Client: The target is dTTP/UTP pyrophosphatase from Candidatus Cloacimonadota.

Target sequence: MIHRFLENTKVVLASGSDRRRFLLQMMGVKPLVLPSSYAETPNGLPPAEQVIAHASAKARTVQQDLDPDCLVIGADTIVVIDKMILGKPRNAAEAREYLRLLSGRSHWVYTGICLLYKDHVSTGYRRTKVTFDSLTESDIEEYVATEEPMDKAGAYGIQGFGAQFITEIEGCYFNVMGFPLNLFYQLCREVMA

Starting minibinder: QYTPAEQRLIEIIYALLEFLNELERKAGGESRHSKAGKENRAIRKALISLLFKIREINERRQQ

A model of the two together, with the target as the first chain:
Amino acid sequence: MIHRFLENTKVVLASGSDRRRFLLQMMGVKPLVLPSSYAETPNGLPPAEQVIAHASAKARTVQQDLDPDCLVIGADTIVVIDKMILGKPRNAAEAREYLRLLSGRSHWVYTGICLLYKDHVSTGYRRTKVTFDSLTESDIEEYVATEEPMDKAGAYGIQGFGAQFITEIEGCYFNVMGFPLNLFYQLCREVMA
Amino acid sequence: QYTPAEQRLIEIIYALLEFLNELERKAGGESRHSKAGKENRAIRKALISLLFKIREINERRQQ
């Protein structure tokens, strides 16, 4: 179990995501939260490689300021449809455009994780297929008015008001929230073996 | 649970860490290995050590 495996380990989350912190806390892990100063830039890589590269860069940037016996967690999440990567919307108009693009269709959510512990590293990703119901313009306007879309890749969150749009997922729910917990446990066993 | 004084101290330390992050971002990343960048990293390490120390003190009190 995660809580026993990490009970004597200093855990650092290199992410400002409240959802990632919440998921770790739900597993009995109390991370020190140190948001990374790493500036994300498009790197032209396929989605799986991009989320791993960004998760790794975030973790390594924070690790430089820590003792080697800390477990450092980096993560990155993107939404992919029609080979386009949808980041956080820049404004409400872009949020509406993203929601129209996702409406009545399936898309993929990728989350990459990087764990650093001493001189060891483990990385992995998950992808989850998410299917939206057809959204009316009224649904889109009301959802954007909540401001919930504005800090989320793809302009939606599965936890909250956006839950009403999702008819089905194929994969890991926690991956869509931004932190696949089963993958995290597998990577813990790898990096600390 | 942290005391109100501990909670205020933690908030101040995080504000200082965020300020150092802003300085690093404005410098364009390449400055992290410069003399100024190394000095900022030393300050960051000290602030992070304080966060761990406050957590240790709090955990002992609740044991």

Consultant: All the structures and binding outcomes here are computer predictions, not measurements.

Client: In the binder's first helix, Glu24 hydrogen-bonds to target Ser37. What does Glu24→Arg do?

Consultant: Predicted affinity is about the same, so the starting design remains the current lead. Arg24 trades that bond for a salt bridge with target Asp65, while binder Arg32 loses its own bridge to Asp65. The gains and losses may cancel.

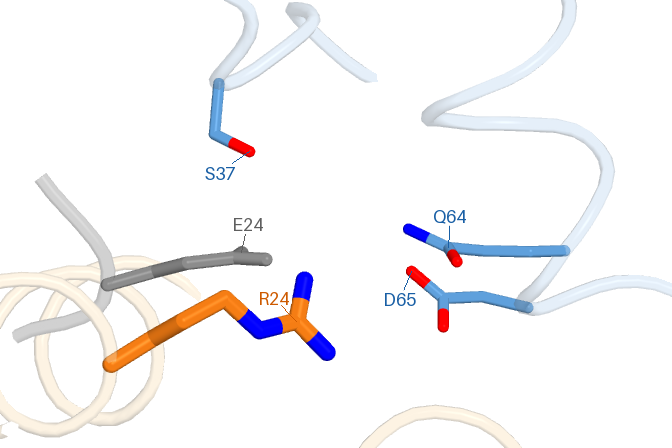
Glu24→Arg near target Ser37, Gln64 and Asp65, with the old side chain gray, the new one orange and target residues blue. Here and below, any dashes link polar atoms that lie close in one sampled model; the description keeps to bonds found in a majority of the models.

Client: What about Leu17→Gln with Ile48→Leu? Leu17 grazes target Leu34, and Ile48, in the third helix, rests against target Leu34 and Leu66.

Consultant: Predicted affinity falls sharply, and no reliable binding arrangement emerges. Added polarity at 17 or altered branching at 48 could disturb the packing around those leucines, but this design cannot say which.

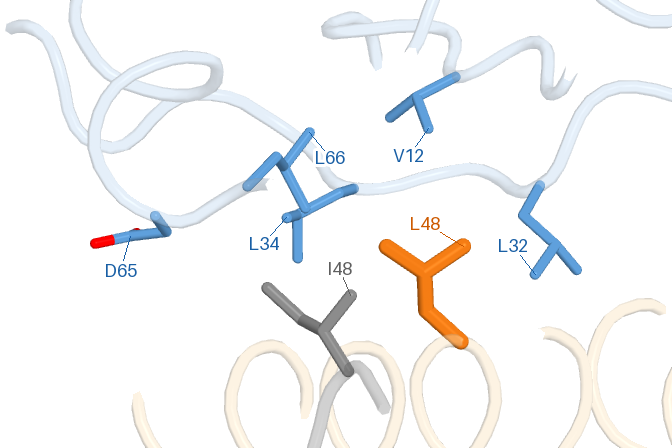
Ile48→Leu beside target Leu32, Leu34 and Leu66.

Client: And Ile48→Gln alone, at that same spot against the target's leucines?

Consultant: That is computed to be unfavorable. Gln48 still touches Leu34 but loses Leu66, and binder Phe52 loses contact with target Cys70. A polar amide probably suits this greasy patch less well than isoleucine.

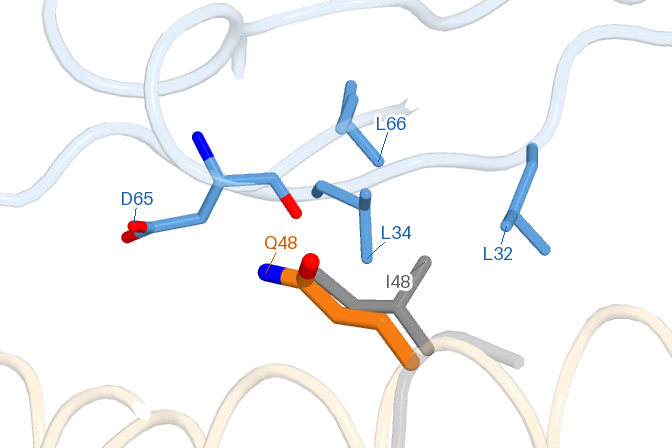
Ile48→Gln beside target Leu34 and Leu66.

Client: Binder Asn21 lies against target Ser37, and binder Arg44 packs and forms a salt bridge with target Asp65. What happens with Asn21→Tyr and Arg44→Tyr?

Consultant: The pair is computed to be strongly unfavorable, leaving the binder's placement uncertain. Tyrosine cannot replace arginine's charge, and its ring may crowd position 21. Either could be responsible.

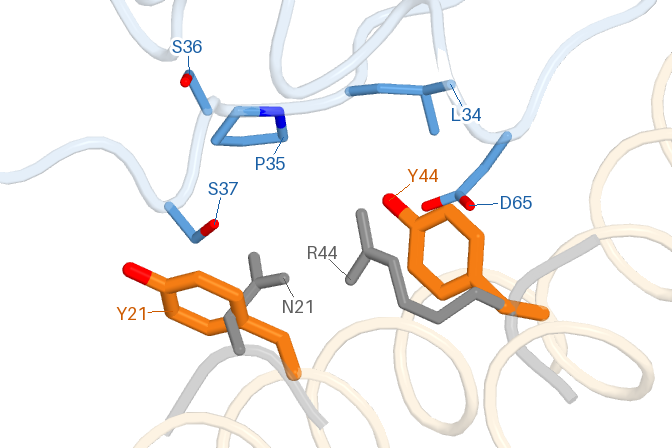
Asn21→Tyr and Arg44→Tyr near target Pro35, Ser37 and Asp65.

Client: How does Ile48→Glu fare, where the isoleucine meets target Leu34 and Leu66?

Consultant: Predicted affinity falls steeply, with no dependable model of the complex. Burying a carboxylate against leucines is costly, and target Asp65 nearby could repel it. That would explain why glutamate does worse than neutral glutamine.

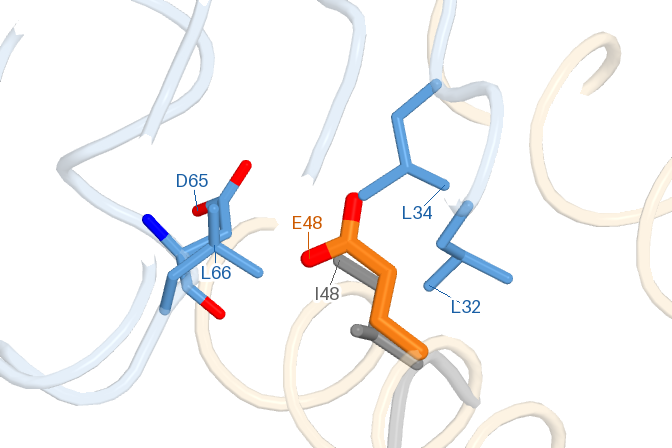
Ile48→Glu, overlaid on the earlier design's pose, near target Leu34, Asp65 and Leu66.

Client: One helical turn along, binder Phe52 contacts target Lys10, Leu32 and Cys70. What about Phe52→Trp?

Consultant: Predicted affinity rises, and this design becomes the current lead. Trp52 keeps Lys10 and Leu32 and meets Val12 in place of Cys70. The larger ring probably covers more of this largely hydrophobic surface.

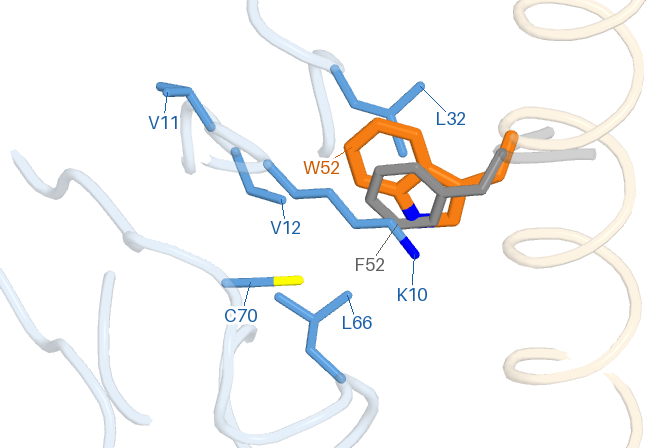
Phe52→Trp among target Lys10, Val12, Leu32 and Cys70.

Client: Suppose we combine Tyr14→Arg and Trp52→Arg. Tyr14 sits against target Val33 and hydrogen-bonds to its backbone, while Trp52 covers target Lys10, Val12 and Leu32.

Consultant: Together they are computed to be highly unfavorable, and the binder has no well-defined position. Both sites lose aromatic packing, and Arg52 would put positive charge near Lys10, though the separate effects are unknown.

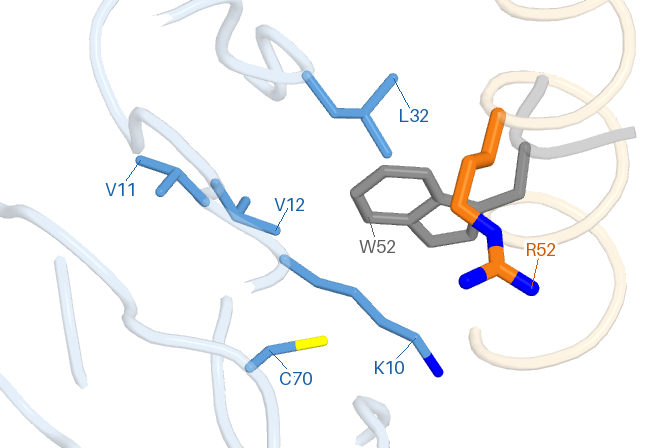
Trp52→Arg near target Lys10, Val12 and Leu32.

Client: Ile43 and Asn58, in the binder's third helix, make no lasting contact with the target. What do Ile43→Lys and Asn58→Glu do?

Consultant: The combination is computed to be favorable, and both substitutions join the current lead. Lys43 stays clear of the target, and Glu58 only brushes target Lys30. Charge attraction may help, but these contacts do little to explain the gain.

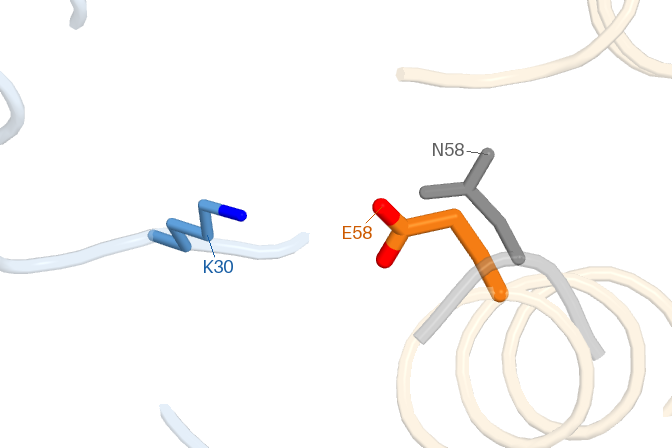
Asn58→Glu near target Lys30.

Client: What if Trp52→Leu replaces the ring lying on target Lys10, Val12 and Leu32?

Consultant: Predicted affinity falls. Leu52 retains only Leu32, and binder Ile48 slips off target Leu66. Binder Arg25 gains a hydrogen bond to the backbone of target Ser36, apparently too little to compensate. Position 52 seems to need breadth as well as hydrophobicity.

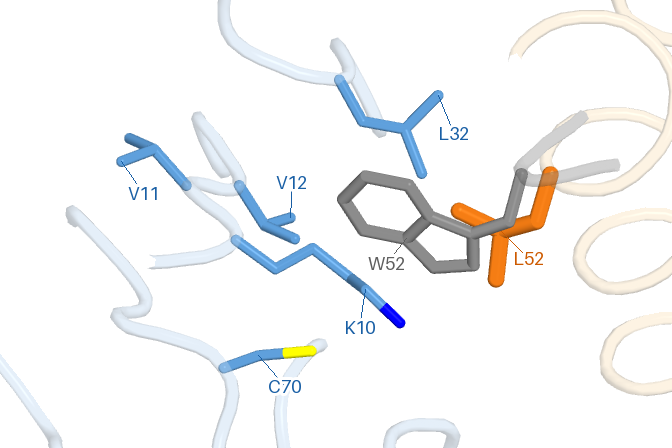
Trp52→Leu near target Lys10, Val12 and Leu32.

Client: How about Gln1→Val with Arg32→Phe? The binder's terminal Gln1 skims target Lys30. Arg32, in the second helix, packs against and hydrogen-bonds to target Gln64, and pairs with target Asp65.

Consultant: Predicted affinity hardly moves, so neither is kept. Val1 has no consistent contact, and Phe32 simply leans on Gln64. Arg32's polar interactions appear dispensable, perhaps because binder Arg44 also pairs with Asp65.

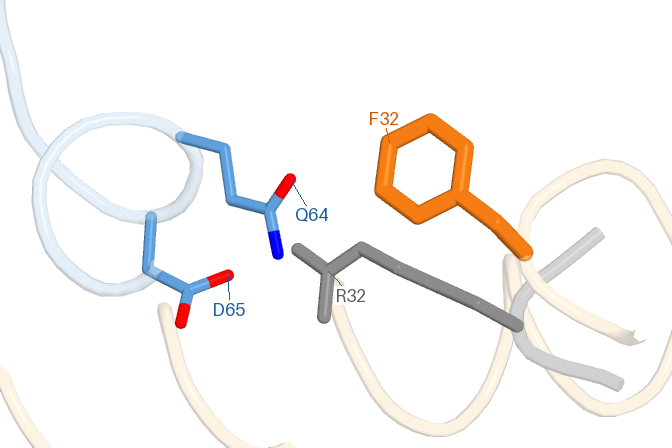
Arg32→Phe beside target Gln64 and Asp65.

Client: Binder Arg25 touches target Ser37. Binder Arg55 lies along target Lys30 and hydrogen-bonds to the backbone of Lys30 and Pro31. What follows from Arg25→Tyr and Arg55→Ala?

Consultant: There is a large fall in predicted affinity, and no trustworthy bound structure. Alanine's methyl group cannot make those backbone bonds, which is a plausible cause, although Tyr25 may contribute.

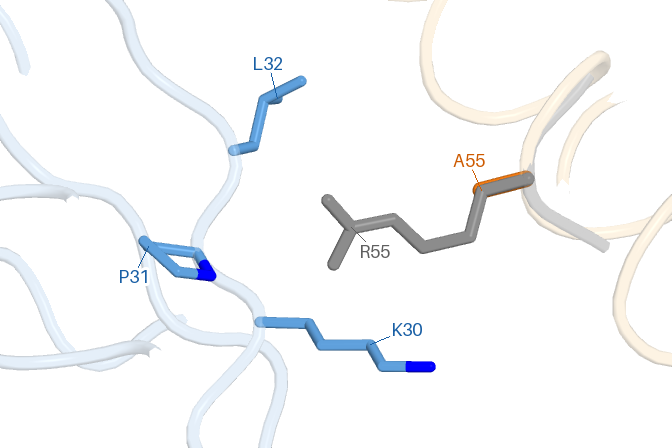
Arg55→Ala near target Lys30, Pro31 and Leu32.

Client: And Glu24→Tyr with Ile48→Met, changing the binder's hydrogen bond to target Ser37 and its packing against target Leu34 and Leu66?

Consultant: This design is computed to be very unfavorable, with the binding arrangement unresolved. Methionine is hydrophobic but longer and more flexible, so it may fit less snugly than isoleucine. The tyrosine could also be at fault.

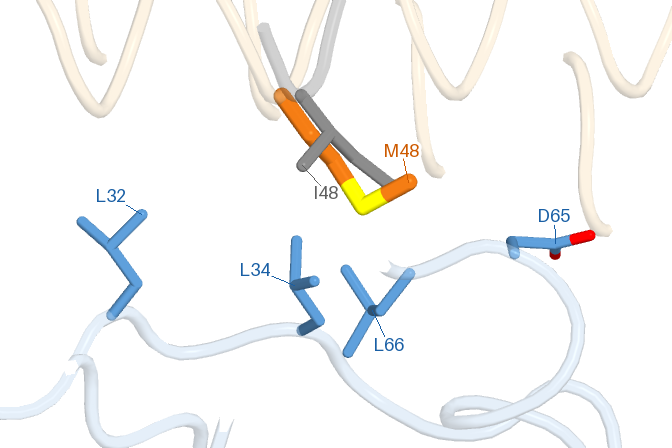
Ile48→Met beside target Leu34 and Leu66.

Client: What about Arg44→Lys with Trp52→Asp? Arg44 packs and pairs with target Asp65, and Trp52 spans target Lys10, Val12 and Leu32.

Consultant: Predicted affinity falls. Lys44 keeps the salt bridge but not the packing, and binder Arg55 no longer lies along target Lys30. Asp52 pairs with Lys10 but gives up the hydrophobic contacts. An exposed salt bridge is probably a poor exchange for the ring, though Lys44 may share the cost.

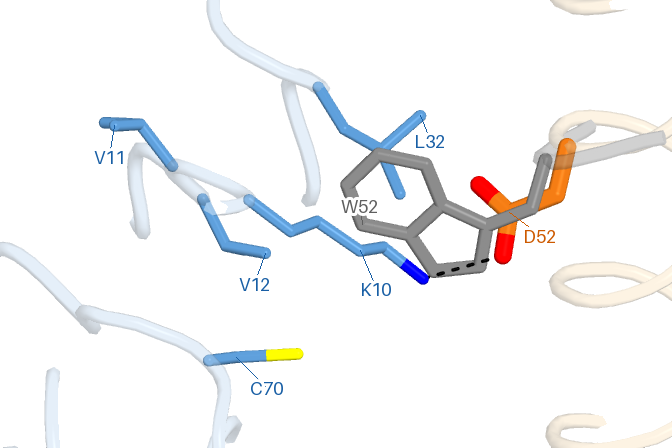
Trp52→Asp near target Lys10, Val12 and Leu32.

Client: Binder Glu58 is in glancing contact with target Lys30. What does Glu58→Leu change?

Consultant: It is computed to be roughly neutral, and Glu58 stays. Leu58 makes no sustained contact, and binder Arg55 loses its packing against Lys30. The negative charge at 58 seems to matter little, so the earlier gain cannot safely be credited to it.

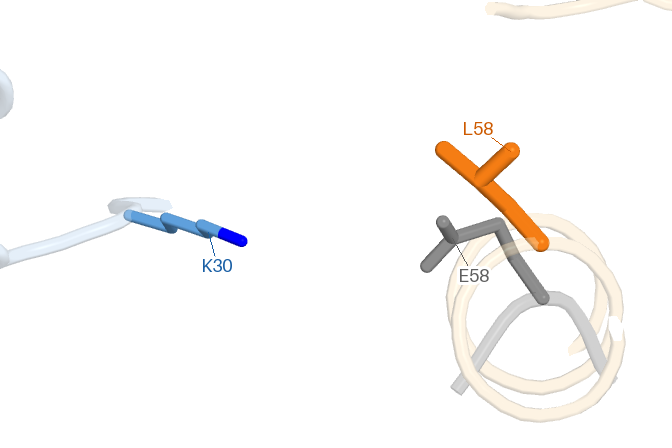
Glu58→Leu near target Lys30.

Client: In the binder's third helix, Arg41 just reaches target Asp65 and Lys45 rests against it. What comes of Arg41→Lys and Lys45→Arg?

Consultant: The swap is computed to be favorable, giving a new current lead. Lys41 hydrogen-bonds to the backbone of target Gln64. Arg45 still rests on Asp65, and adds a hydrogen bond to its backbone and a salt bridge with target Asp67. With charge unchanged, reach and geometry are the likely explanation: arginine's broad tip can engage several acceptors at once. Neither substitution earns the credit alone.

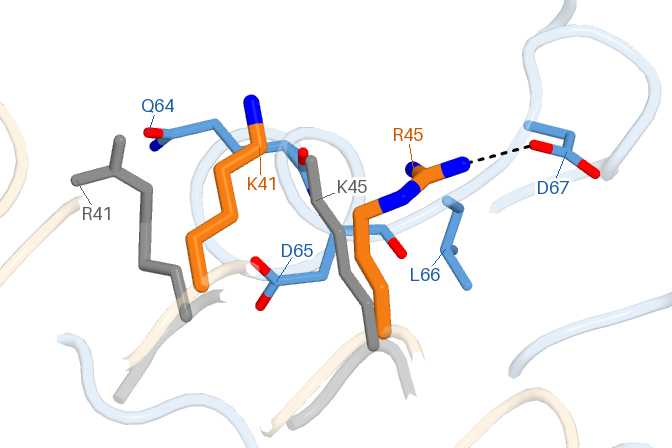
Lys45→Arg and Arg41→Lys beside target Gln64, Asp65 and Asp67.

Client: On that design, what about Glu24→Arg with Gln62→Glu? Glu24 hydrogen-bonds to target Ser37, while Gln62, near the binder's end, has no regular partner on the target.

Consultant: Predicted affinity is essentially unchanged, and the current lead stands. Glu62 finds no partner either. Arg24 bonds to Ser37 and pairs with target Asp65, but binder Arg32 loses its Asp65 bridge and its packing on target Gln64. Again, the two arginines seem to compete for the same aspartate.

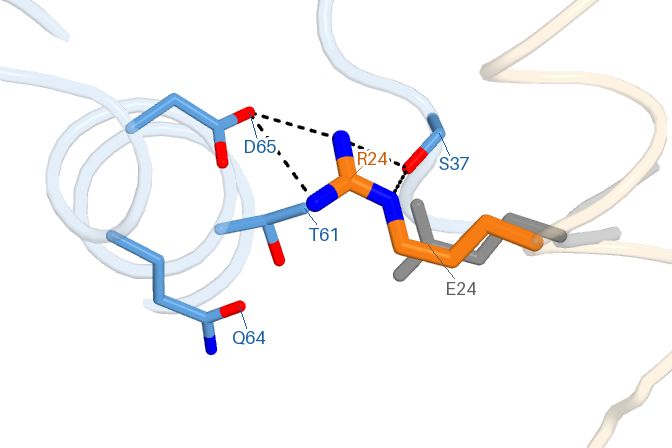
Glu24→Arg near target Ser37, Gln64 and Asp65.

Client: And Asn21→Leu with Arg55→Pro? Asn21 now hydrogen-bonds to the backbone of target Pro35 and touches Ser37. Arg55 bonds to the backbone of target Lys30 and Pro31, and lies along Lys30 despite their like charges.

Consultant: Predicted affinity falls a long way. Leu21 packs against Pro35 and Ser37 without the hydrogen bond, and Pro55 loses hold of the target. Binder Tyr14 and Glu18 gain contact with Pro35, but binder Glu24 loses its Ser37 bond, and binder Arg32 its contacts with target Gln64 and Asp65. Lost backbone bonds and proline's tendency to distort a helix could both contribute.

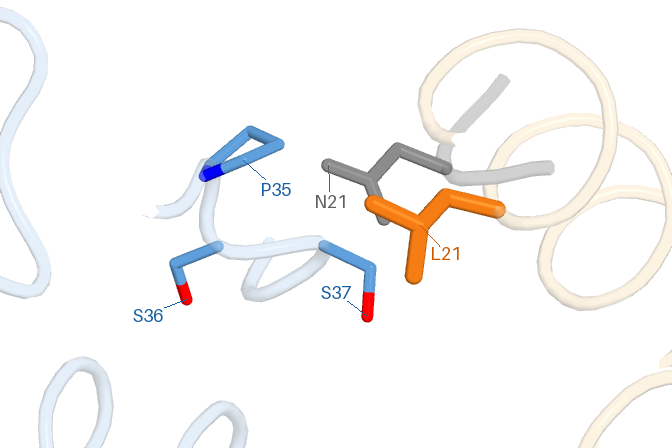
Asn21→Leu beside target Pro35, Ser36 and Ser37.

Client: Which design comes out best overall?

Consultant: The one carrying Arg41→Lys, Ile43→Lys, Lys45→Arg, Phe52→Trp and Asn58→Glu. Its predicted affinity is far above that of the start, and its interface is modelled with confidence.

Final sequence: QYTPAEQRLIEIIYALLEFLNELERKAGGESRHSKAGKENKAKRRALISLLWKIREIEERRQQ

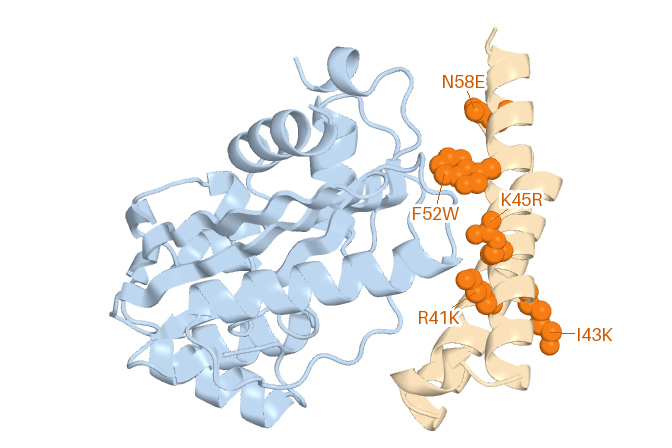
The final complex, with the target pale blue, the binder pale orange and side chains that differ from the start as orange spheres.

Client: So what does this target want from a binder?

Consultant: The predictions favor a hydrophobic center on the third helix. Ile48 fits against target Leu34 and Leu66, Leu51 against target Leu32, and the broad ring of Trp52 over target Lys10, Val12 and Leu32.

Around that center, they favor positive side chains that donate hydrogen bonds. Lys41, Arg44 and Arg45 engage the target loop from Gln64 to Asp67, and Arg55 holds the backbone of target Lys30 and Pro31. On the first helix, aromatic Tyr14 and small, polar Asn21 bond to the backbone of target Val33 and Pro35. The evidence for these positions comes only from paired substitutions, so it is less certain.

Positions 24, 32 and 58 appear more tolerant, even though Glu58 forms a salt bridge with target Lys30 in the final model. Another arginine directed at target Asp65 brings no predicted gain. The predictions argue against polar or charged residues at 48, smaller or charged ones at 52, and giving up the side chains that bond to the target's backbone.